# Side-chain swaps in a nanobody against a PepSY-like protein

The target is the putative beta-lactamase-inhibitor-like PepSY-like domain-containing protein from Flavihumibacter sp. ZG627.

Target sequence: MSDHEKYEKKEQGIPWVVKQAFNKQYPTATARWEKEDGKYEANFNYLNHKMSVSFEENGNLIESEVEIKNAELPSSALKYIDDHFKGATIKESAKITKVNGEINYEAEVKGKDLIFDASGKFLKEIED

Starting nanobody, numbered sequentially along the chain: EVQLVESGGGLVQAGGSLRLSCVASGISIDGKTLAWYRQPPGNERDWVATILSVGTLYADSVKGRFTVSRDNAKNTLYLQMNSLEPEDTATYYCWDLARQIWGQGTLVTVSS

Modelled complex:
Amino acid sequence: MSDHEKYEKKEQGIPWVVKQAFNKQYPTATARWEKEDGKYEANFNYLNHKMSVSFEENGNLIESEVEIKNAELPSSALKYIDDHFKGATIKESAKITKVNGEINYEAEVKGKDLIFDASGKFLKEIED
Amino acid sequence: EVQLVESGGGLVQAGGSLRLSCVASGISIDGKTLAWYRQPPGNERDWVATILSVGTLYADSVKGRFTVSRDNAKNTLYLQMNSLEPEDTATYYCWDLARQIWGQGTLVTVSS
Repeated sequence: MSDHEKYEKKEQGIPWVVKQAFNKQYPTATARWEKEDGKYEANFNYLNHKMSVSFEENGNLIESEVEIKNAELPSSALKYIDDHFKGATIKESAKITKVNGEINYEAEVKGKDLIFDASGKFLKEIED
Repeated sequence: EVQLVESGGGLVQAGGSLRLSCVASGISIDGKTLAWYRQPPGNERDWVATILSVGTLYADSVKGRFTVSRDNAKNTLYLQMNSLEPEDTATYYCWDLARQIWGQGTLVTVSS
């Protein structure tokens, strides 16, 4: 990446090419940015839905995450949550679509992000 | 009002070739992450190929036979399909990752 100093604004350390790619995709949106596992994640509201999108350092958009209703989670994911987090409220639910067609579901429960595959099989737990 | 409109589908003999087009309106496709999916009759929609700002990805079943490309001047995404087989029979859809919008699809039928 040429002009590294130009692209690394001190507020967040997000590469300029990534911010430009976001603005090109979502010209009216304002994002809260995070760096996570070598990716740059924009969190924002779009068309009355919470969204996150992830970019590689080169500005490629590789993943989209869209808020869904809890009832839209796969039934086996809902059962897993009921079995392992009895009485807990699902704070947020999302559908994640990746560039290779992979779909995941995410549910926030008791300060954790639970990740499920497209069929609702539990994959992993991520601490907030 | 963002729209994706697929075309170029039809009936083709096994071993033949076909080029699908997806014309976008309301957005520029330049630098966008766009994909082709297909839905065989009676089956779920399957991922076929993705074009990124830099690079392309293909499902194993189509590698070496299909090529995704874009023409920014025509605001059009292409899928070149070679060495077609009956199992490639499906409705093909164009898809925009950022906006999660689909086209209406174009039917490809490959006869033996």

All structures and binding outcomes here are computational predictions, and none comes from an experiment.

1. The swap T50→F, in the binder's CDR2, is predicted to cost a great deal of affinity. T50 rests against target V99 and hydrogen-bonds to its backbone. Phenylalanine cannot make that side-chain bond and is probably too bulky here, although the variant yields no reliable pose in which to check. The starting sequence remains the working design.

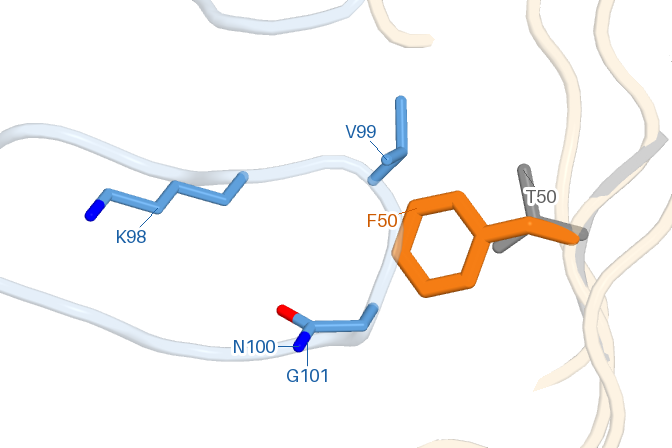
T50→F overlaid on the earlier pose, with the old side chain gray, the new one orange, and target K98, V99, N100 and G101 blue. Dashes in these pictures mark polar contacts in a single prediction; the text counts only contacts that most of the models share.

2. With L97→N, in CDR3, predicted affinity falls steeply. Leucine lies across target L61, I62, E63, S64 and T97, whereas asparagine only grazes target P27 in a different binding pose. This patch seems to need a hydrophobic side chain to hold the binder in place, and the swap is dropped.

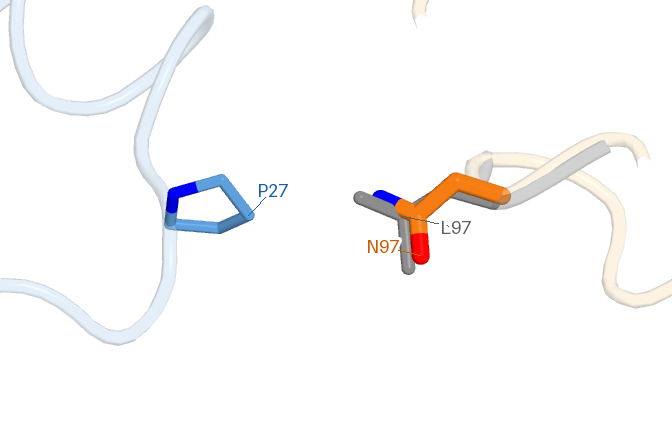
L97→N near target P27, with the old binder overlaid on the variant's pose.

3. This round examines R99→N, also in CDR3, and the computed result is a loss of binding. Arginine hydrogen-bonds to the backbone of target Q25, while asparagine, presumably too short, finds no lasting partner. The pose shifts, and binder T33, T50 and L97 each lose a contact too. R99 stays.

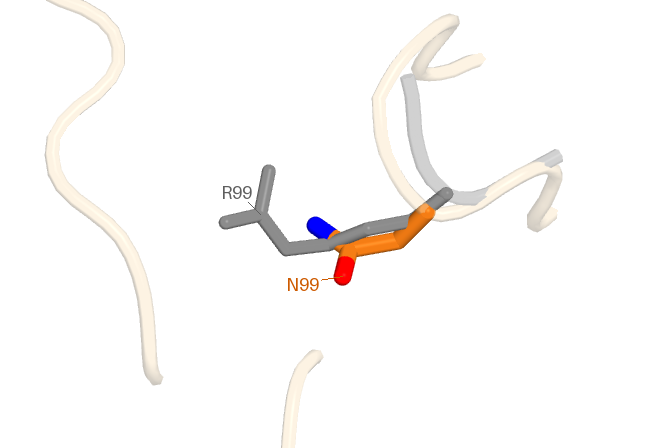
R99→N, with the old binder overlaid on the variant's pose and no target residue near enough to draw.

4. The modeled grip of the T33→D variant, altered in CDR1, is far looser. Threonine touches target L61 and hydrogen-bonds to its backbone. Aspartate gives no dependable pose, so we can only infer that a negative charge is costly to bury beside a leucine. The working design keeps T33.

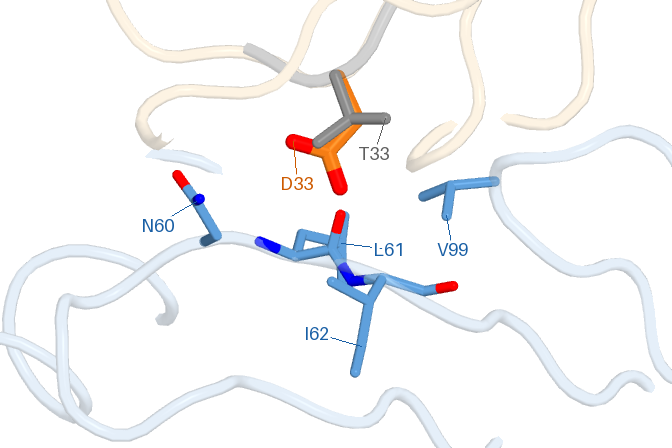
T33→D overlaid on the earlier pose, beside target N60, L61, I62 and V99.

5. For S53→P, in CDR2, the affinity prediction points sharply down. Serine bonds through its backbone to target N60, but proline ends up against target Q25 with the binder docked differently. Proline restricts the backbone and lacks an amide hydrogen, and either property could disrupt the pairing with N60. The swap is discarded.

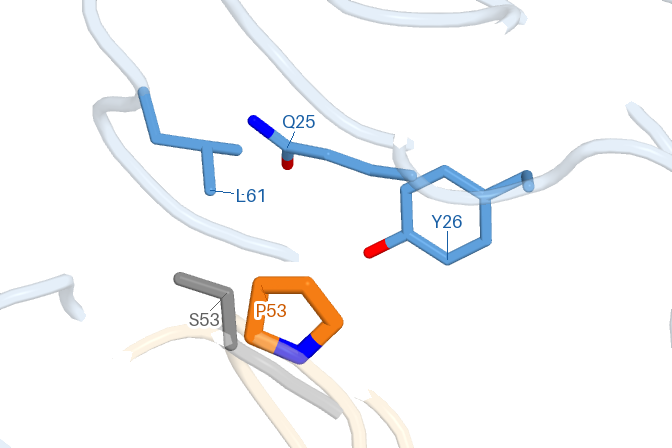
S53→P near target Q25, Y26 and L61, with the old binder overlaid on the variant's pose.

6. Here we model L57→H, in CDR2, and it appears to leave binding about the same. Histidine leans on target V99 as leucine does. Binder D30 loses its salt bridge to target K24, and binder Y37 its contact with target G101, which suggests that neither is essential. With nothing gained, L57 stays.

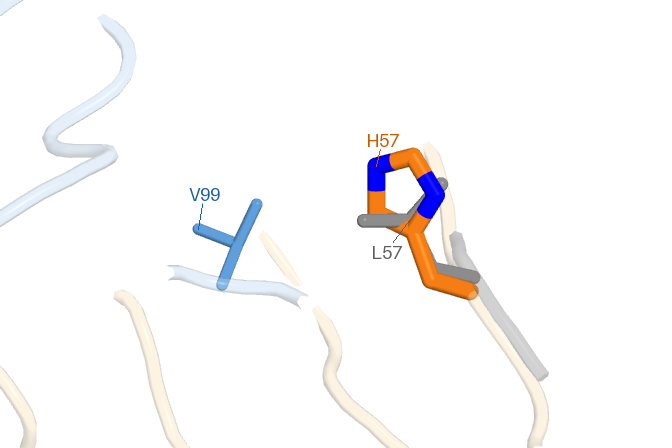
L57→H beside target V99.

7. The L97→F variant is expected to gain affinity. The CDR3 phenylalanine keeps target L61, E63, S64 and T97, gives up I62 and reaches V99, so a flat ring may cover this surface better than leucine. CDR1 adjusts as well: G31 and T33 gain backbone hydrogen bonds to target Q25, while K32 stops packing there and T33 loses its bond to target L61. Binder Y37 also leaves target G101. F97 enters the working design.

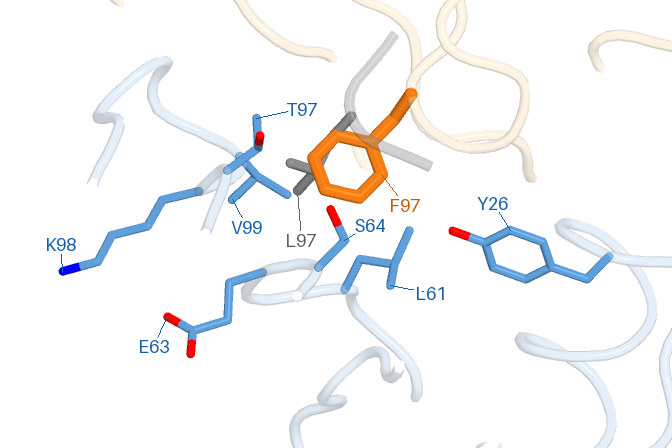
L97→F among target Y26, L61, E63, S64, T97, K98 and V99.

8. When F97→W and A98→Y are made together in CDR3, predicted affinity goes down. Tryptophan trades target E63 and S64 for K98 and a hydrogen bond to the T97 backbone. Tyrosine keeps alanine's contacts with target Q25 and Y26, adding L61 and a backbone bond to Y26. Despite further new contacts elsewhere, binder D30 loses its salt bridge and G31 its hydrogen bond. This round cannot divide the blame, and neither swap is kept.

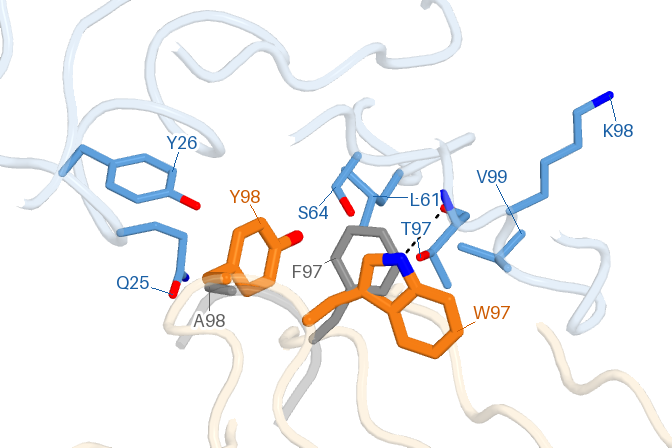
F97→W and A98→Y among target Q25, Y26, L61, S64, T97, K98 and V99.

9. Next come L52→S and V54→L in CDR2, and the computed result is a large loss against the working design. L52 covers target N60 and V99, whereas serine hardly reaches N60. L54 lies against target G59 and N60, but the backbone bonds from binder positions 53 and 54 to N60 are both gone. The loop probably loses its alignment, through either swap or both. The pair is rejected.

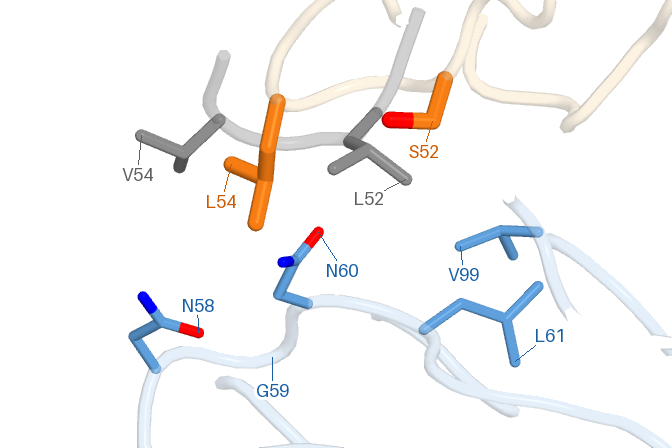
L52→S and V54→L beside target N58, G59, N60, L61 and V99.

10. With R99→K, the predicted grip is looser than before. In the current working design this CDR3 arginine hydrogen-bonds to target Y46, and so does lysine, so the local contact does not explain the result. The cost may lie in CDR1, where K32 gains packing but D30 loses its salt bridge and G31 and T33 lose their backbone bonds to target Q25. Arginine is retained.

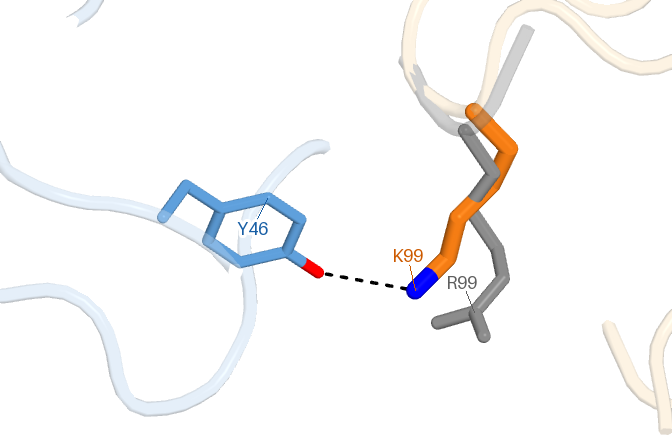
R99→K beside target Y46.

11. For F97→W alone, the prediction is lower affinity. Tryptophan keeps every partner of phenylalanine and adds target K98, and binder K32 and R99 gain contacts too. Yet the D30 salt bridge and G31 hydrogen bond vanish from the binder's CDR1, as in round 8. The larger ring may nudge that loop out of place, a reminder that more contact need not mean a better fit. F97 stays.

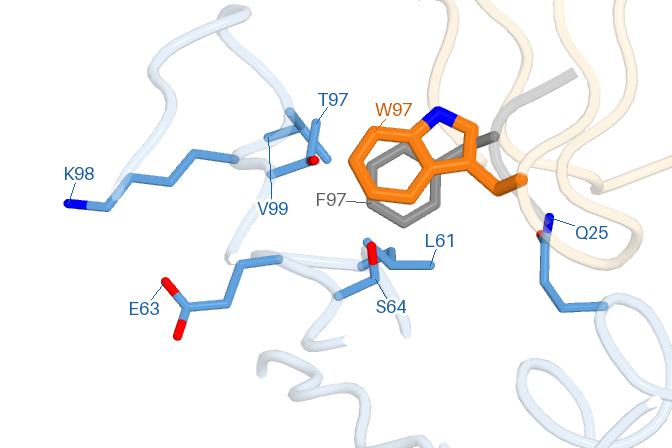
F97→W among target Q25, L61, E63, S64, T97, K98 and V99.

12. Modeled together, S53→L in CDR2 and F97→A in CDR3 appear to impair binding severely. The binder takes another pose, in which alanine merely brushes target P27 and position 53 leaves target N60 for Q25 and L61. Losing the large hydrophobic group at 97 is a plausible cause, given round 2, but the two swaps are not separated here. The working design is unchanged.

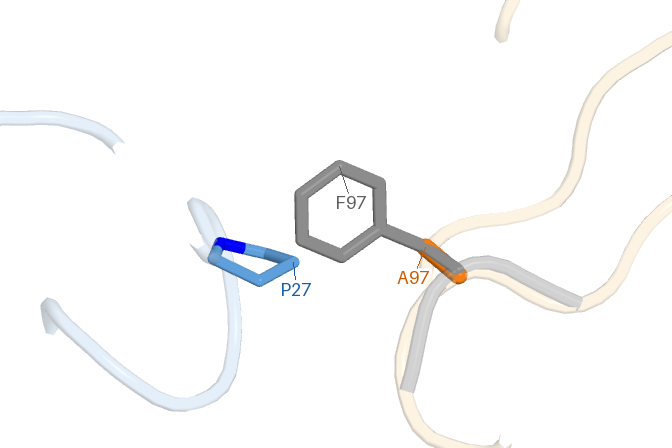
F97→A near target P27, with the old binder overlaid on the variant's pose.

13. The variant with S53→T and F97→D is predicted to lose much of its affinity. Again the binder docks differently: threonine meets target Q25 and L61 instead of N60, and aspartate only skims target Y46. A small charged group is probably a poor replacement for a ring lying on target L61 and V99, especially beside the acidic E63, though threonine may contribute. Both swaps are dropped.

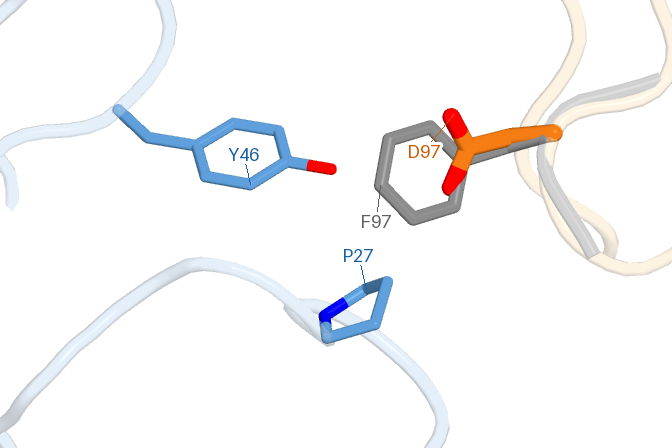
F97→D near target P27 and Y46, with the old binder overlaid on the variant's pose.

14. With L52→G and L57→G, both in CDR2, predicted affinity drops a long way. Both leucines touch target V99, and L52 also touches N60, but neither glycine holds a contact. Binder S53 and G31 lose their backbone bonds to the target, and T33 comes off target L61. Lost hydrophobic cover and a more flexible loop are both likely costs. The leucines stay.

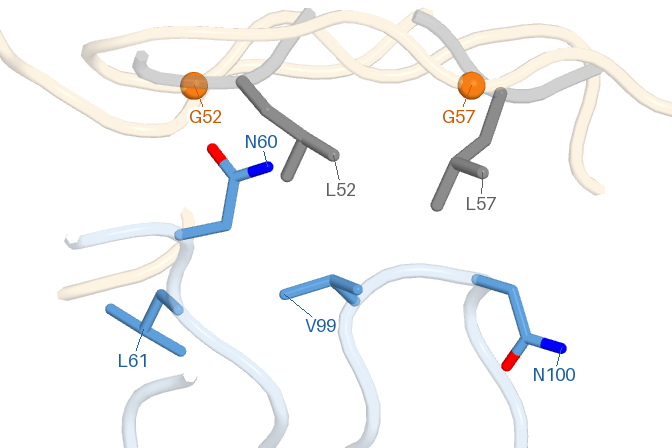
L52→G and L57→G beside target N60, L61, V99 and N100.

15. This round pairs T33→K in CDR1 with W95→S in CDR3, and computed binding suffers a heavy loss. In the working design, T33 contacts target Q25 and L61, and W95 rests on target T97. The variant cannot be placed with confidence. Lysine may crowd a tight site and serine may leave a gap, but we cannot tell their effects apart. Neither is carried forward.

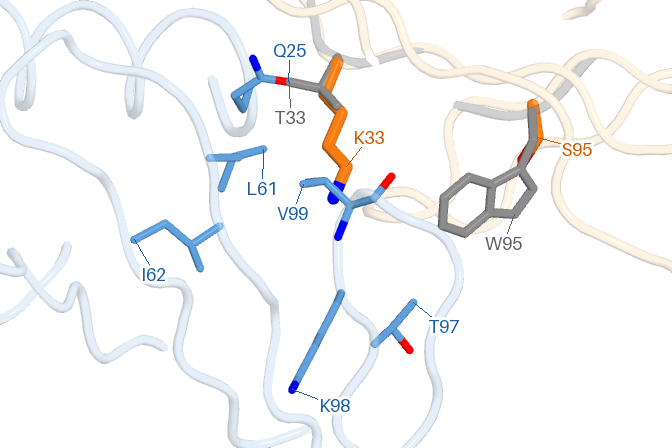
T33→K and W95→S overlaid on the earlier pose, near target Q25, L61, I62, T97, K98 and V99.

16. With K32→L in CDR1 and S53→L in CDR2, the modeled grip is tighter. Position 32 exchanges a hydrogen bond to the backbone of target K24 for packing against Q25. L53 preserves the backbone bond to target N60 and adds contact with G59, while binder R99 regains its bond to the target Q25 backbone. Added nonpolar contact may explain the gain, though neither leucine can be credited alone. Since L53 is accommodated here, F97→A looks the likelier culprit in round 12. Both swaps join the working design.

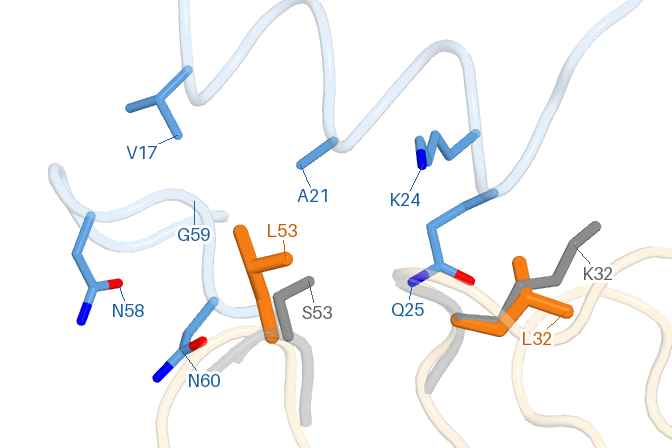
K32→L and S53→L among target V17, A21, K24, Q25, N58, G59 and N60.

17. For L57→M, in CDR2, the affinity prediction is essentially flat. Methionine touches target N100 where leucine touches V99, apparently an even trade. Together with round 6, this suggests a fairly tolerant position. The working design keeps L57.

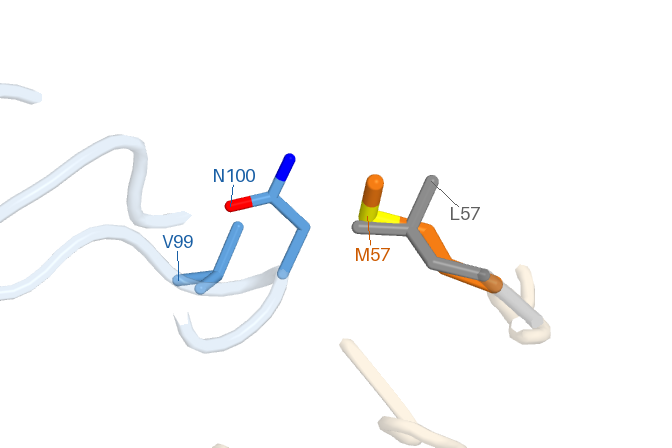
L57→M beside target V99 and N100.

The best design overall carries K32→L, S53→L and L97→F. It is predicted to bind far better than the starting nanobody, and its interface is modeled with confidence.

Final sequence: EVQLVESGGGLVQAGGSLRLSCVASGISIDGLTLAWYRQPPGNERDWVATILLVGTLYADSVKGRFTVSRDNAKNTLYLQMNSLEPEDTATYYCWDFARQIWGQGTLVTVSS

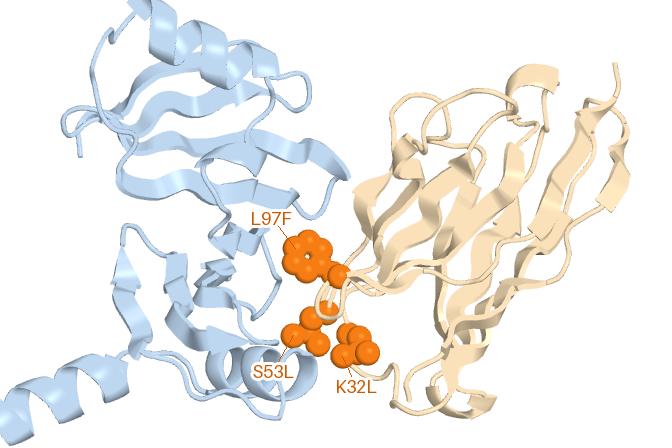
The whole final complex, with the target pale blue, the binder pale orange and the side chains that differ from the start as orange spheres.

What does this target want from a binder? The predictions favor a sizeable hydrophobic side chain at binder position 97, covering target L61, E63, S64, T97 and V99. Phenylalanine does better than leucine or tryptophan, and every variant with a small or polar residue there docks differently. At binder position 99, arginine is preferred to both asparagine and lysine.

In CDR2, the predictions favor intact backbone bonds from positions 53 and 54 to target N60, supported by a small hydrogen-bonding threonine at 50 and a leucine at 52 beside target V99. Binder position 57 accepts leucine, histidine or methionine. In CDR1, they favor a compact, uncharged threonine at 33, with the backbone at 31 and 33 bonded to target Q25. Leucines at binder positions 32 and 53 help when introduced as a pair.

The binder changes to avoid, on these predictions, are a bulky ring at 50, charge at 33, proline at 53, and combinations that strip the leucine from 52. Extra packing seems to pay only when the backbone bonds to target Q25 and N60 survive it.